Nanobody substitutions at the surface of a plant methyltransferase domain

The target is a methyltransferase type 11 domain-containing protein from Mesangiospermae, possibly just one domain of it: MSAPAMAKLLLVSVLETLGWRPSCLVAEHYEKVVGTDVSEDQLKLARPHPRIRYLYTPESITDDELVALIGGENSADLVTVAQAVHWFDLPKFYSNVTRLLRKPGGVIAVWGYNQIEVSPIFDPIMDRFHGTIVSHWHPKIQYVFDGYKTLPFPFESVGLGSEGKPILLDIPKKLSFEGFLKLLRSWSAVTTAKDQGVDLLSDGVVKEFERAWGGPGLVRSVVYKVFMIAGKVKL

The starting binder is a 114-residue nanobody (VHH): QVQLQESGGGLVQAGGSLRLSCAASGSDFSRLRIGWYRQAPGKQREFVAISNSYSTSYAGSVKGRFTISRDNAKNTVYLQMNSLEPEDTAVYYCNVESTSGDYWGQGTQVTVSA

Here is the predicted structure of the unmutated complex.
């Protein structure tokens, strides 16, 4: 028995959100994984895996095309969205998820983070950086800032959070300083500011982070303060 | 290991203001995810406001009227409530989120008369 019989399809909507490869981690537990993104560039960065099929899902795709492309009605055992669901057209997305999820028993799980813990010396510097960039975020980031407490989530609880009541998870990860910088560069506030000619990660800012990190070659154990809601289709 | 004590509730006329306080002890206060919930009679407890170390967030029904703030020197979180409406009548609870379970204060009553 090399694969779980009950888990057939996982949808991962945003790849490499936390500097992780979540599709590769979950592939050990699912017979088949479909990873989707609206960005072909993000899909090109995805790590190949024999159980993972990566699909480009342009914004122009129709709902019927999207559902068919992923695997059809009632095809998904788990849909997961990492650090991305707050950007979506939520009624439309949830309608598509409802179509895709196996009934009964298919689960959607959405999660994100708004804080990491590195060290007592580093963390205040990170907090100040967060404060300086708050104005560069899109208003939809407010869902992330409140830890998904105001996120619409019209699914029945499965004991892992519910609408208005996310659960909190501490997720440890080994992170290089280069990995930390890549994480910050992936934030939409940083890319938006750069498109407007403002480099939020100036040399001075990076050097302040580097000193507090303990040097550019140090790998640290950091903790992501993750919030999550999971649910199933209401019958 | 967090202990929470609310104060500042009371009776106020519509349009008035109140300031709630929540004193916290037992951990690194500055990084706590600490906030306010409320529960009106016959209703479920609902989110009001939360502060993390760099930002604040509000329920839509209180945005622009309520302000959450923190005083790290006093290990205290405040909820400044302005332009109060009868619909704001509830028991207000301080909350700290934890992976081992949430910590709750015992609540403070806010009553807004017409």
């Amino acid at each position: 028995m090399s694969a779980p019989a009950m888990a057939k399809l996982l949808l991962v909507s945003v790849l490499e959100t936390l500097g992780w490869r979540p599709s590769c981690l979950v592939a050990e537990h699912y017979e088949k994984v479909v990873g989707t993104d609206v960005s072909e560039d993000q899909l090109k960065l995805a790590r190949p895996h024999p159980r993972i099929r990566y699909l480009y899902t342009p914004e122009s795709i129709t709902d019927d095309e999207l559902v068919a492309l992923i695997g059809g009605e009632n095809s998904a055992d788990l849909v997961t969205v990492a650090q991305a669901v707050h950007w979506f057209d939520l009624p439309k997305f949830y309608s598509n998820v409802t179509r895709l999820l196996r009934k009964p028993g298919g689960v959607i799980a959405v999660w994100g983070y708004n804080q990491i813990e590195v060290s007592p010396i580093f963390d205040p510097i990170m907090d100040r950086f967060h404060g300086t960039i708050v104005s560069h975020w899109h208003p939809k980031i407010q869902y992330v800032f409140d830890g998904y407490k105001t996120l619409p989530f019209p699914f029945e609880s499965v004991g892992l959070g519910s609408e208005g009541k996310p659960i909190l998870l501490d997720i440890p990860k080994k992170l290089s300083f280069e990995g930390f910088l890549k994480l910050l560069r992936s934030w939409s506030a940083v890319t938006t500011a750069k498109d407007q000619g403002v480099d939020l990660l100036s040399d001075g800012v990076v050097k302040e982070f580097e000193r507090a990190w303990g040097g550019p070659g140090l790998v640290r154990s950091v903790v992501y303060k993750v919030f999550m809601i999971a649910g199933k289709v209401k019958l | 290991q967090v202990q929470l004590q609310e104060s500042g509730g009371g009776l106020v006329q519509a349009g008035g203001s109140l300031r709630l306080s929540c004193a916290a002890s037992g951990s690194d206060f500055s990084r706590l995810r600490i906030g306010w919930y409320r529960q009106a009679p016959g209703k479920q407890r609902e989110f009001v406001a939360i502060s993390n170390s760099y930002s604040t967030s509000y329920a839509g029904s209180v945005k622009g009227r309520f302000t959450i703030s923190r005083d790290n020197a006093k290990n205290t979180v405040y909820l400044q409530m302005n332009s109060l409406e009868p619909e704001d009548t509830a028991v207000y609870y301080c909350n700290v989120e934890s992976t081992s379970g949430d910590y709750w204060g015992q609540g403070t009553q806010v009553t807004v008369s017409a």

The target site spans helices bearing Asp123, Asp127, His130, Gln142, Phe145 and Asp146, strands bearing Gln115 to Glu117 and Leu168 to Asp170, and loops bearing Lys149 and Lys165. The binder meets it with its three variable loops, CDR1 to CDR3, and part of its framework. Numbering is sequential along each chain, with no antibody scheme, and every residue cited from 114 upward is the target's. All structures, and all verdicts on whether a substitution helps, harms or maintains binding, come from computation rather than experiment. Each mutant is compared with the parent, the best design so far.

1. What follows from changing arginine 31 to leucine, serine 55 to proline and serine 57 to glycine? Prediction: The mutant ranks far lower. In the parent, CDR1's Arg31 forms salt bridges with target Asp123 and Asp127. In CDR2, Ser55 rests against Phe145, and Ser57 hydrogen-bonds to Gln142 and the Asp146 backbone. The mutant cannot be placed reliably on the target. Lost charge pairing or a reshaped CDR2 could be responsible.

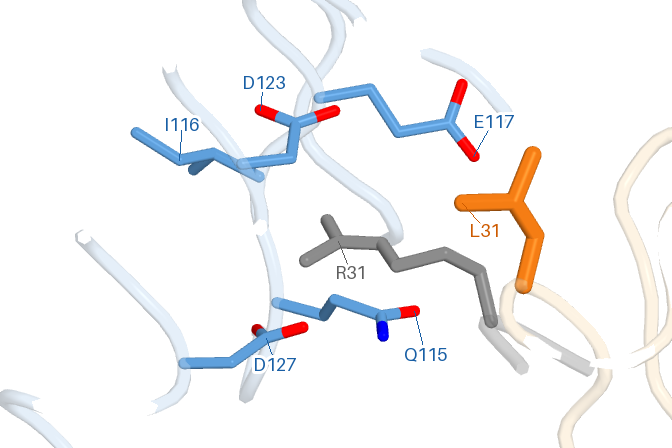
Arginine 31 to leucine, overlaid on the parent's pose, with the old side chain gray, the new one orange and target residues, including Asp123 and Asp127, blue. The close-ups each come from a single predicted structure, whose polar contacts are dashed; the text goes by what most predictions agree on, which may be fewer bonds.

2. What about serine 53 to isoleucine, tyrosine 58 to asparagine and threonine 99 to arginine? Prediction: This combination ranks far lower. The parent's Ser53 hydrogen-bonds to target Gln115 and Asp127, Tyr58 grazes Thr150, and Thr99 in CDR3 lies along Leu168, Leu169 and Asp170. No dependable pose emerges. Isoleucine's side chain cannot hydrogen-bond and arginine may crowd the strand, but their effects are not separated.

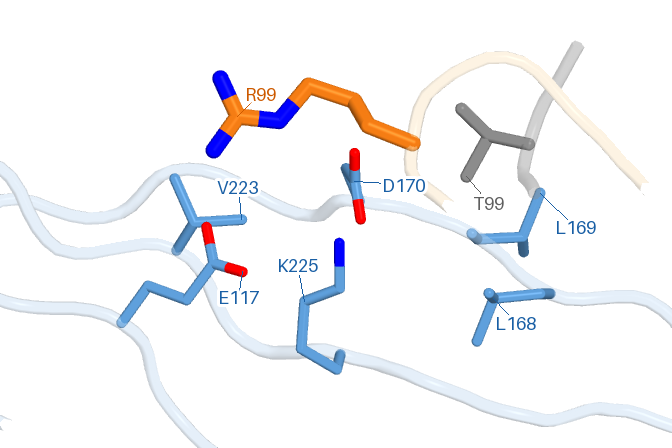
Threonine 99 to arginine, overlaid on the parent's pose, near target Leu168, Leu169 and Asp170.

3. How does serine 53 to asparagine fare? Prediction: It ranks about level with the parent and is not kept. Asn53 retains the hydrogen bond to target Asp127 but not the one to Gln115, and framework Tyr37 loses its bond to Lys149. Either small polar residue appears acceptable here.

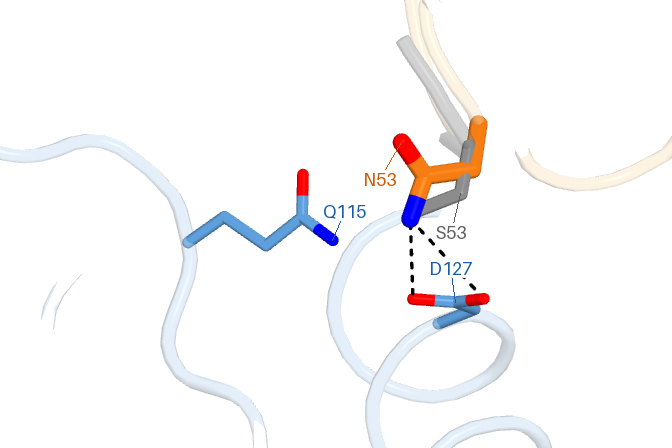
Serine 53 to asparagine, with target Gln115 and Asp127.

4. What does isoleucine 50 to lysine do? Prediction: The mutant ranks much lower. Ile50 in CDR2 sits against target Asp146 and Lys149, while the mutant's position is uncertain. Lysine might pair with the aspartate, but repulsion from Lys149 and the cost of burying a charge plausibly outweigh that.

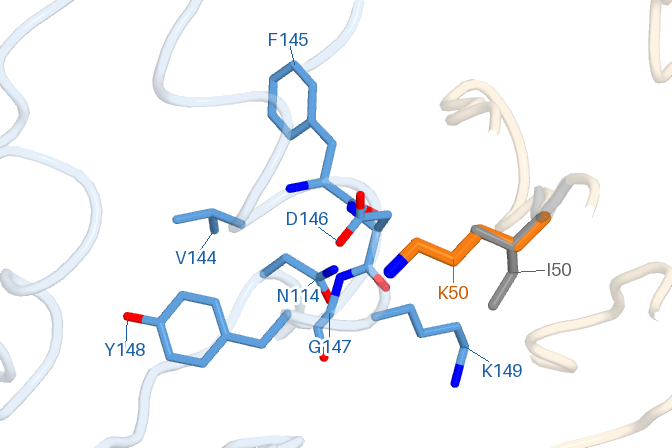
Isoleucine 50 to lysine, overlaid on the parent's pose, near target Asp146 and Lys149.

5. What is the effect of arginine 31 to threonine? Prediction: On its own, this substitution ranks far lower. Besides its salt bridges, Arg31 leans on target Gln115 and hydrogen-bonds to the Ile116 backbone. The mutant has no trustworthy pose, but a short, neutral threonine presumably cannot replace a long, positive side chain beside Asp123 and Asp127.

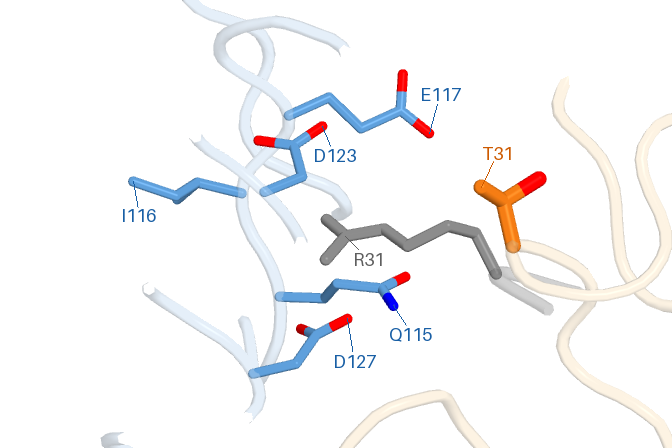
Arginine 31 to threonine, overlaid on the parent's pose, near target Ile116, Asp123 and Asp127.

6. Where does threonine 99 to serine rank? Prediction: The ranking is essentially unchanged, so the parent stays. Ser99 still touches target Leu169 and Asp170, gives up packing against Leu168 and gains a hydrogen bond to Asp170. The gain and loss may roughly cancel.

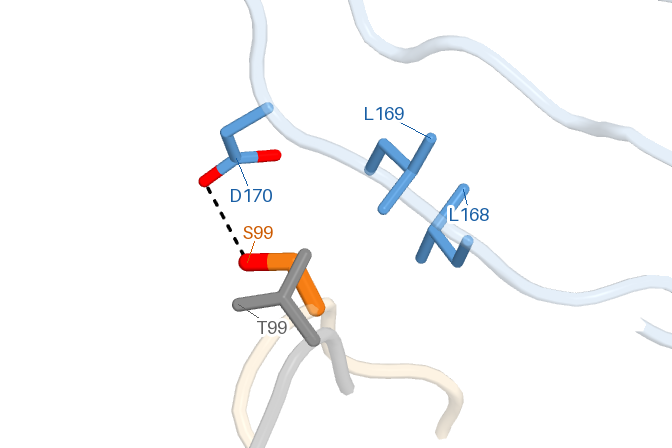
Threonine 99 to serine, with target Leu168, Leu169 and Asp170.

7. What happens with tyrosine 54 to proline? Prediction: It ranks far lower than the parent. Tyr54 in CDR2 nestles against target His130 and Phe145 and hydrogen-bonds to the Asn114 backbone. The new contacts cannot be read reliably. Proline has little reach and restricts the backbone, so it may both vacate this patch and distort the loop.

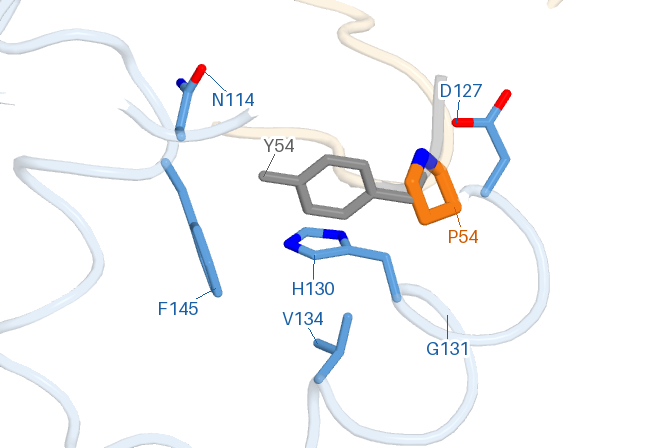
Tyrosine 54 to proline, with target Asn114, His130 and Phe145.

8. How do arginine 31 to leucine, asparagine 52 to phenylalanine and tyrosine 54 to arginine fare together? Prediction: The mutant ranks lower. It gives up Arg31's salt bridges and the ring lying against target His130 and Phe145, whereas Asn52 only brushes Asn114 and Phe145 in the parent. With the new pose unresolved, losing Arg31 is a likely contributor, though not an isolated one.

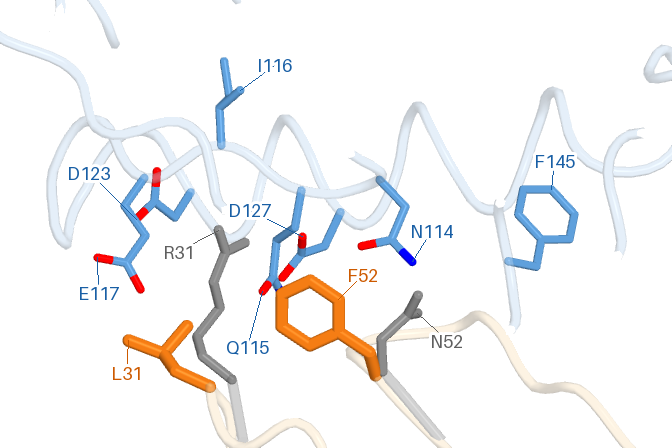
Arginine 31 to leucine and asparagine 52 to phenylalanine, overlaid on the parent's pose, near target Asp123, Asp127 and Phe145.

9. What comes of arginine 31 to isoleucine, serine 57 to histidine and serine 98 to threonine? Prediction: Together they rank far lower. No convincing complex is modelled. The charge facing target Asp123 and Asp127 is again removed, and histidine may fit poorly where Ser57 meets Gln142 and Asp146. The parent's Ser98 only skims Leu168, and each substitution's share is unknown.

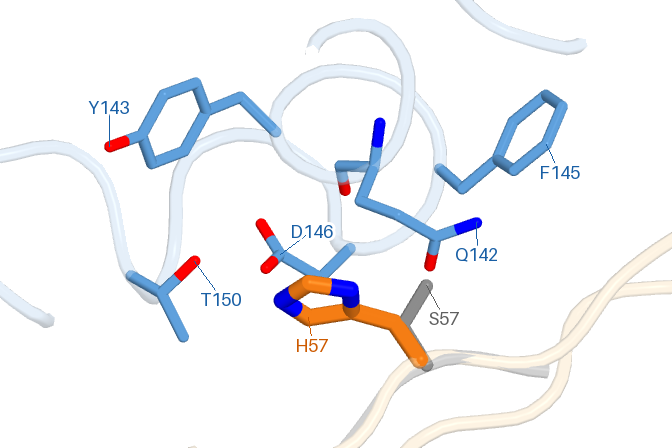
Serine 57 to histidine, overlaid on the parent's pose, near target Gln142 and Asp146.

10. What about asparagine 52 to methionine, serine 53 to asparagine and tyrosine 54 to isoleucine? Prediction: This mutant ranks higher and becomes the parent. Met52 packs against target Asp146, where Asn52 made only glancing contacts nearby. Asn53 lacks serine's hydrogen bonds in this model, and Ile54 keeps the contact with His130 and Phe145 without bonding to Asn114. Elsewhere, binder Arg33 settles onto Leu168 and Ile50 leaves Asp146. Better nonpolar packing may offset the lost hydrogen bonds, but no single substitution can take the credit.

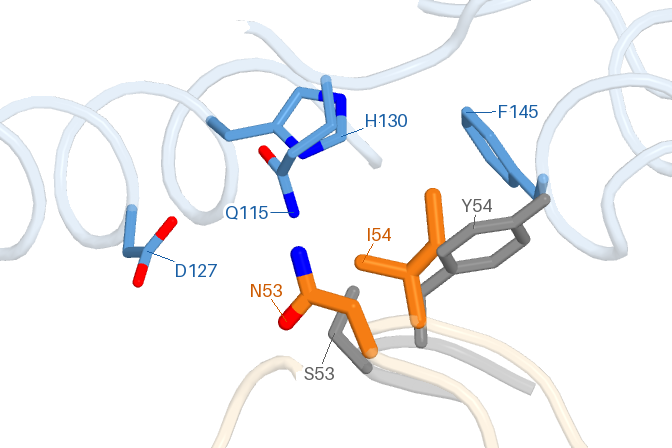
Tyrosine 54 to isoleucine and serine 53 to asparagine, with the old binder overlaid on the new pose, near target Asp127, His130 and Phe145.

11. What does serine 98 to lysine do? Prediction: It ranks higher and is carried forward. Both side chains at this CDR3 position scarcely reach target Leu168, although binder Ser57 gains a hydrogen bond to Asp146 elsewhere. The local contacts do not explain the improvement.

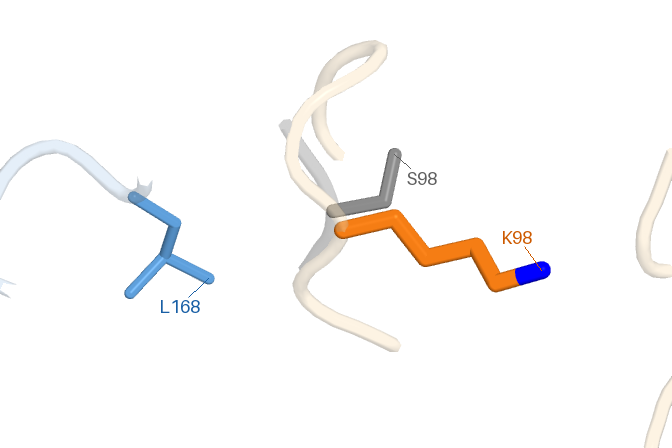
Serine 98 to lysine, with target Leu168.

12. How does threonine 99 to serine fare in this parent? Prediction: Here it ranks higher, giving a new parent. Thr99 now already hydrogen-bonds to target Asp170. Ser99 keeps that bond and the packing against Leu168 and Leu169, shedding only its packing against Asp170. Unlike in mutant 6, the Leu168 contact survives, which may help explain why the same substitution fares differently in a different background.

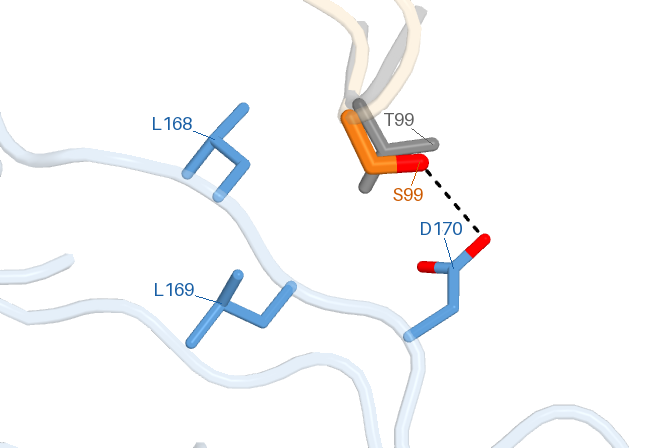
Threonine 99 to serine, beside target Leu168, Leu169 and Asp170.

13. What is the effect of arginine 33 to phenylalanine? Prediction: The mutant ranks far lower. Arg33 in CDR1 lies against target Leu168, and with phenylalanine the binder finds no well-defined placement. A ring might seem a natural partner for leucine, but arginine's reach or charged tip apparently matters more than hydrophobicity.

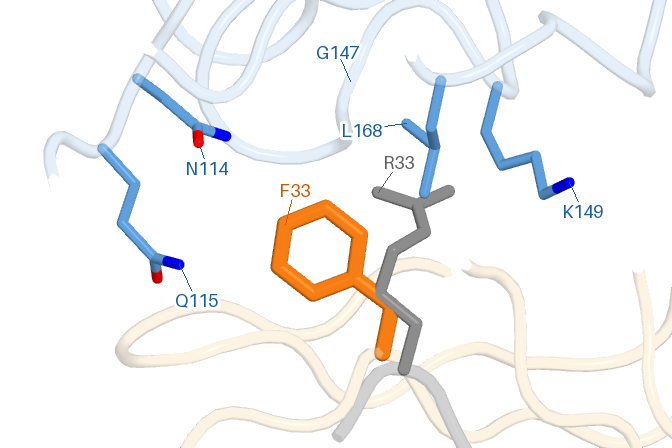
Arginine 33 to phenylalanine, with target Asn114, Lys149 and Leu168.

14. What follows from arginine 31 to serine, isoleucine 54 to leucine and serine 99 to glycine? Prediction: The trio ranks much lower. It removes the side chains that bond to target Asp123, Asp127 and Asp170, and reshapes the one against His130 and Phe145. The resulting pose is uncertain. Given mutant 5, losing Arg31 could suffice, so Leu54 and Gly99 cannot be judged individually.

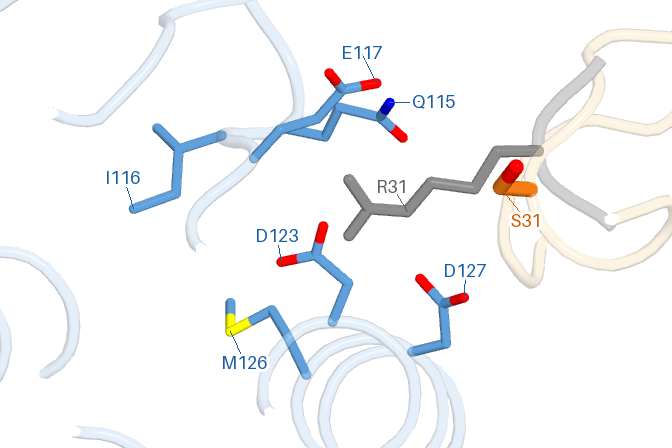
Arginine 31 to serine, with target Gln115, Asp123 and Asp127.

15. Where does arginine 33 to lysine rank? Prediction: It ranks far lower. Lys33 only grazes target Asn114 and Leu168, losing arginine's packing. Binder Thr56 and Ser57 gain hydrogen bonds to Gln142, but Ser55 loses its bond to Asp146 and Glu97 its salt bridge to Lys165. Positive charge alone seems insufficient, and arginine's longer side chain with its flat guanidinium group may help seat the wider interface.

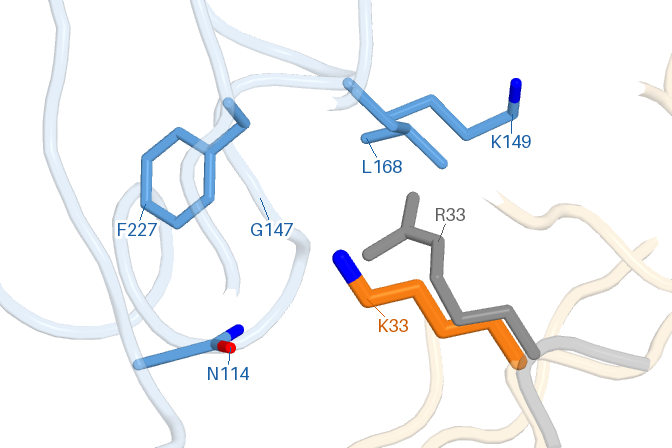
Arginine 33 to lysine, with target Asn114, Lys149 and Leu168.

16. What happens with serine 99 to leucine? Prediction: This mutant ranks much lower. Ser99 fits against target Leu168 and Leu169 while hydrogen-bonding to Asp170, and no reliable pose is found for its replacement. Leucine lacks the hydroxyl and is probably too bulky for this close approach.

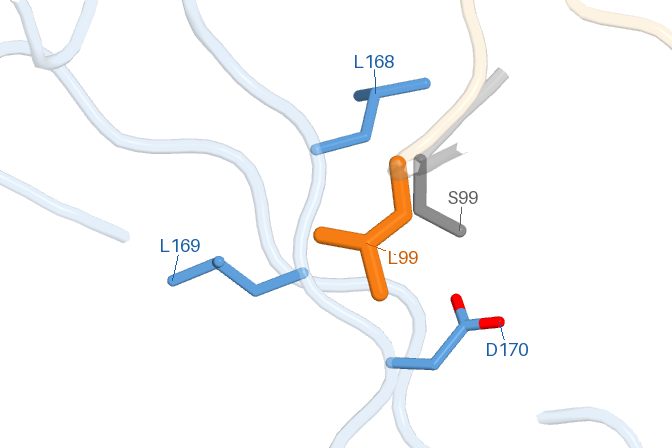
Serine 99 to leucine, with target Leu168, Leu169 and Asp170.

The best design overall is mutant 12: QVQLQESGGGLVQAGGSLRLSCAASGSDFSRLRIGWYRQAPGKQREFVAISMNISTSYAGSVKGRFTISRDNAKNTVYLQMNSLEPEDTAVYYCNVEKSSGDYWGQGTQVTVSA

It carries asparagine 52 to methionine, serine 53 to asparagine, tyrosine 54 to isoleucine, serine 98 to lysine and threonine 99 to serine. It ranks far higher than the start, and its interface is predicted with moderate confidence.

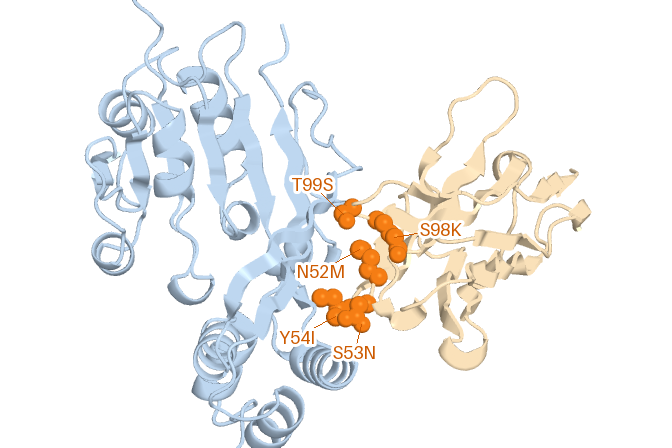
The final complex, with the target pale blue, the binder pale orange and side chains that differ from the start as orange spheres.

What does this target want from a binder? The predictions favor arginine at two CDR1 positions: 31, facing target Asp123 and Asp127, and 33, against Leu168. In CDR2 they favor isoleucine at 50 beside Lys149 and a substantial hydrophobic side chain at 54 against His130 and Phe145, with the gain from Met52, Asn53 and Ile54 shown only as a set. In CDR3 they favor lysine at 98, for unclear reasons, and a small hydroxyl side chain at 99 beside Asp170.

The final model also has binder Asn53 hydrogen-bonding to target Asp127, and Ser55 and Ser57 to Asp146. Framework Tyr37 and Phe47 meet Lys149, Glu97 pairs with Lys149 and Lys165, and Asp102 with Lys165, though the individual worth of these contacts is untested. The predictions argue against removing the charge at 31, lysine or phenylalanine at 33, lysine at 50, proline at 54 and bulk at 99.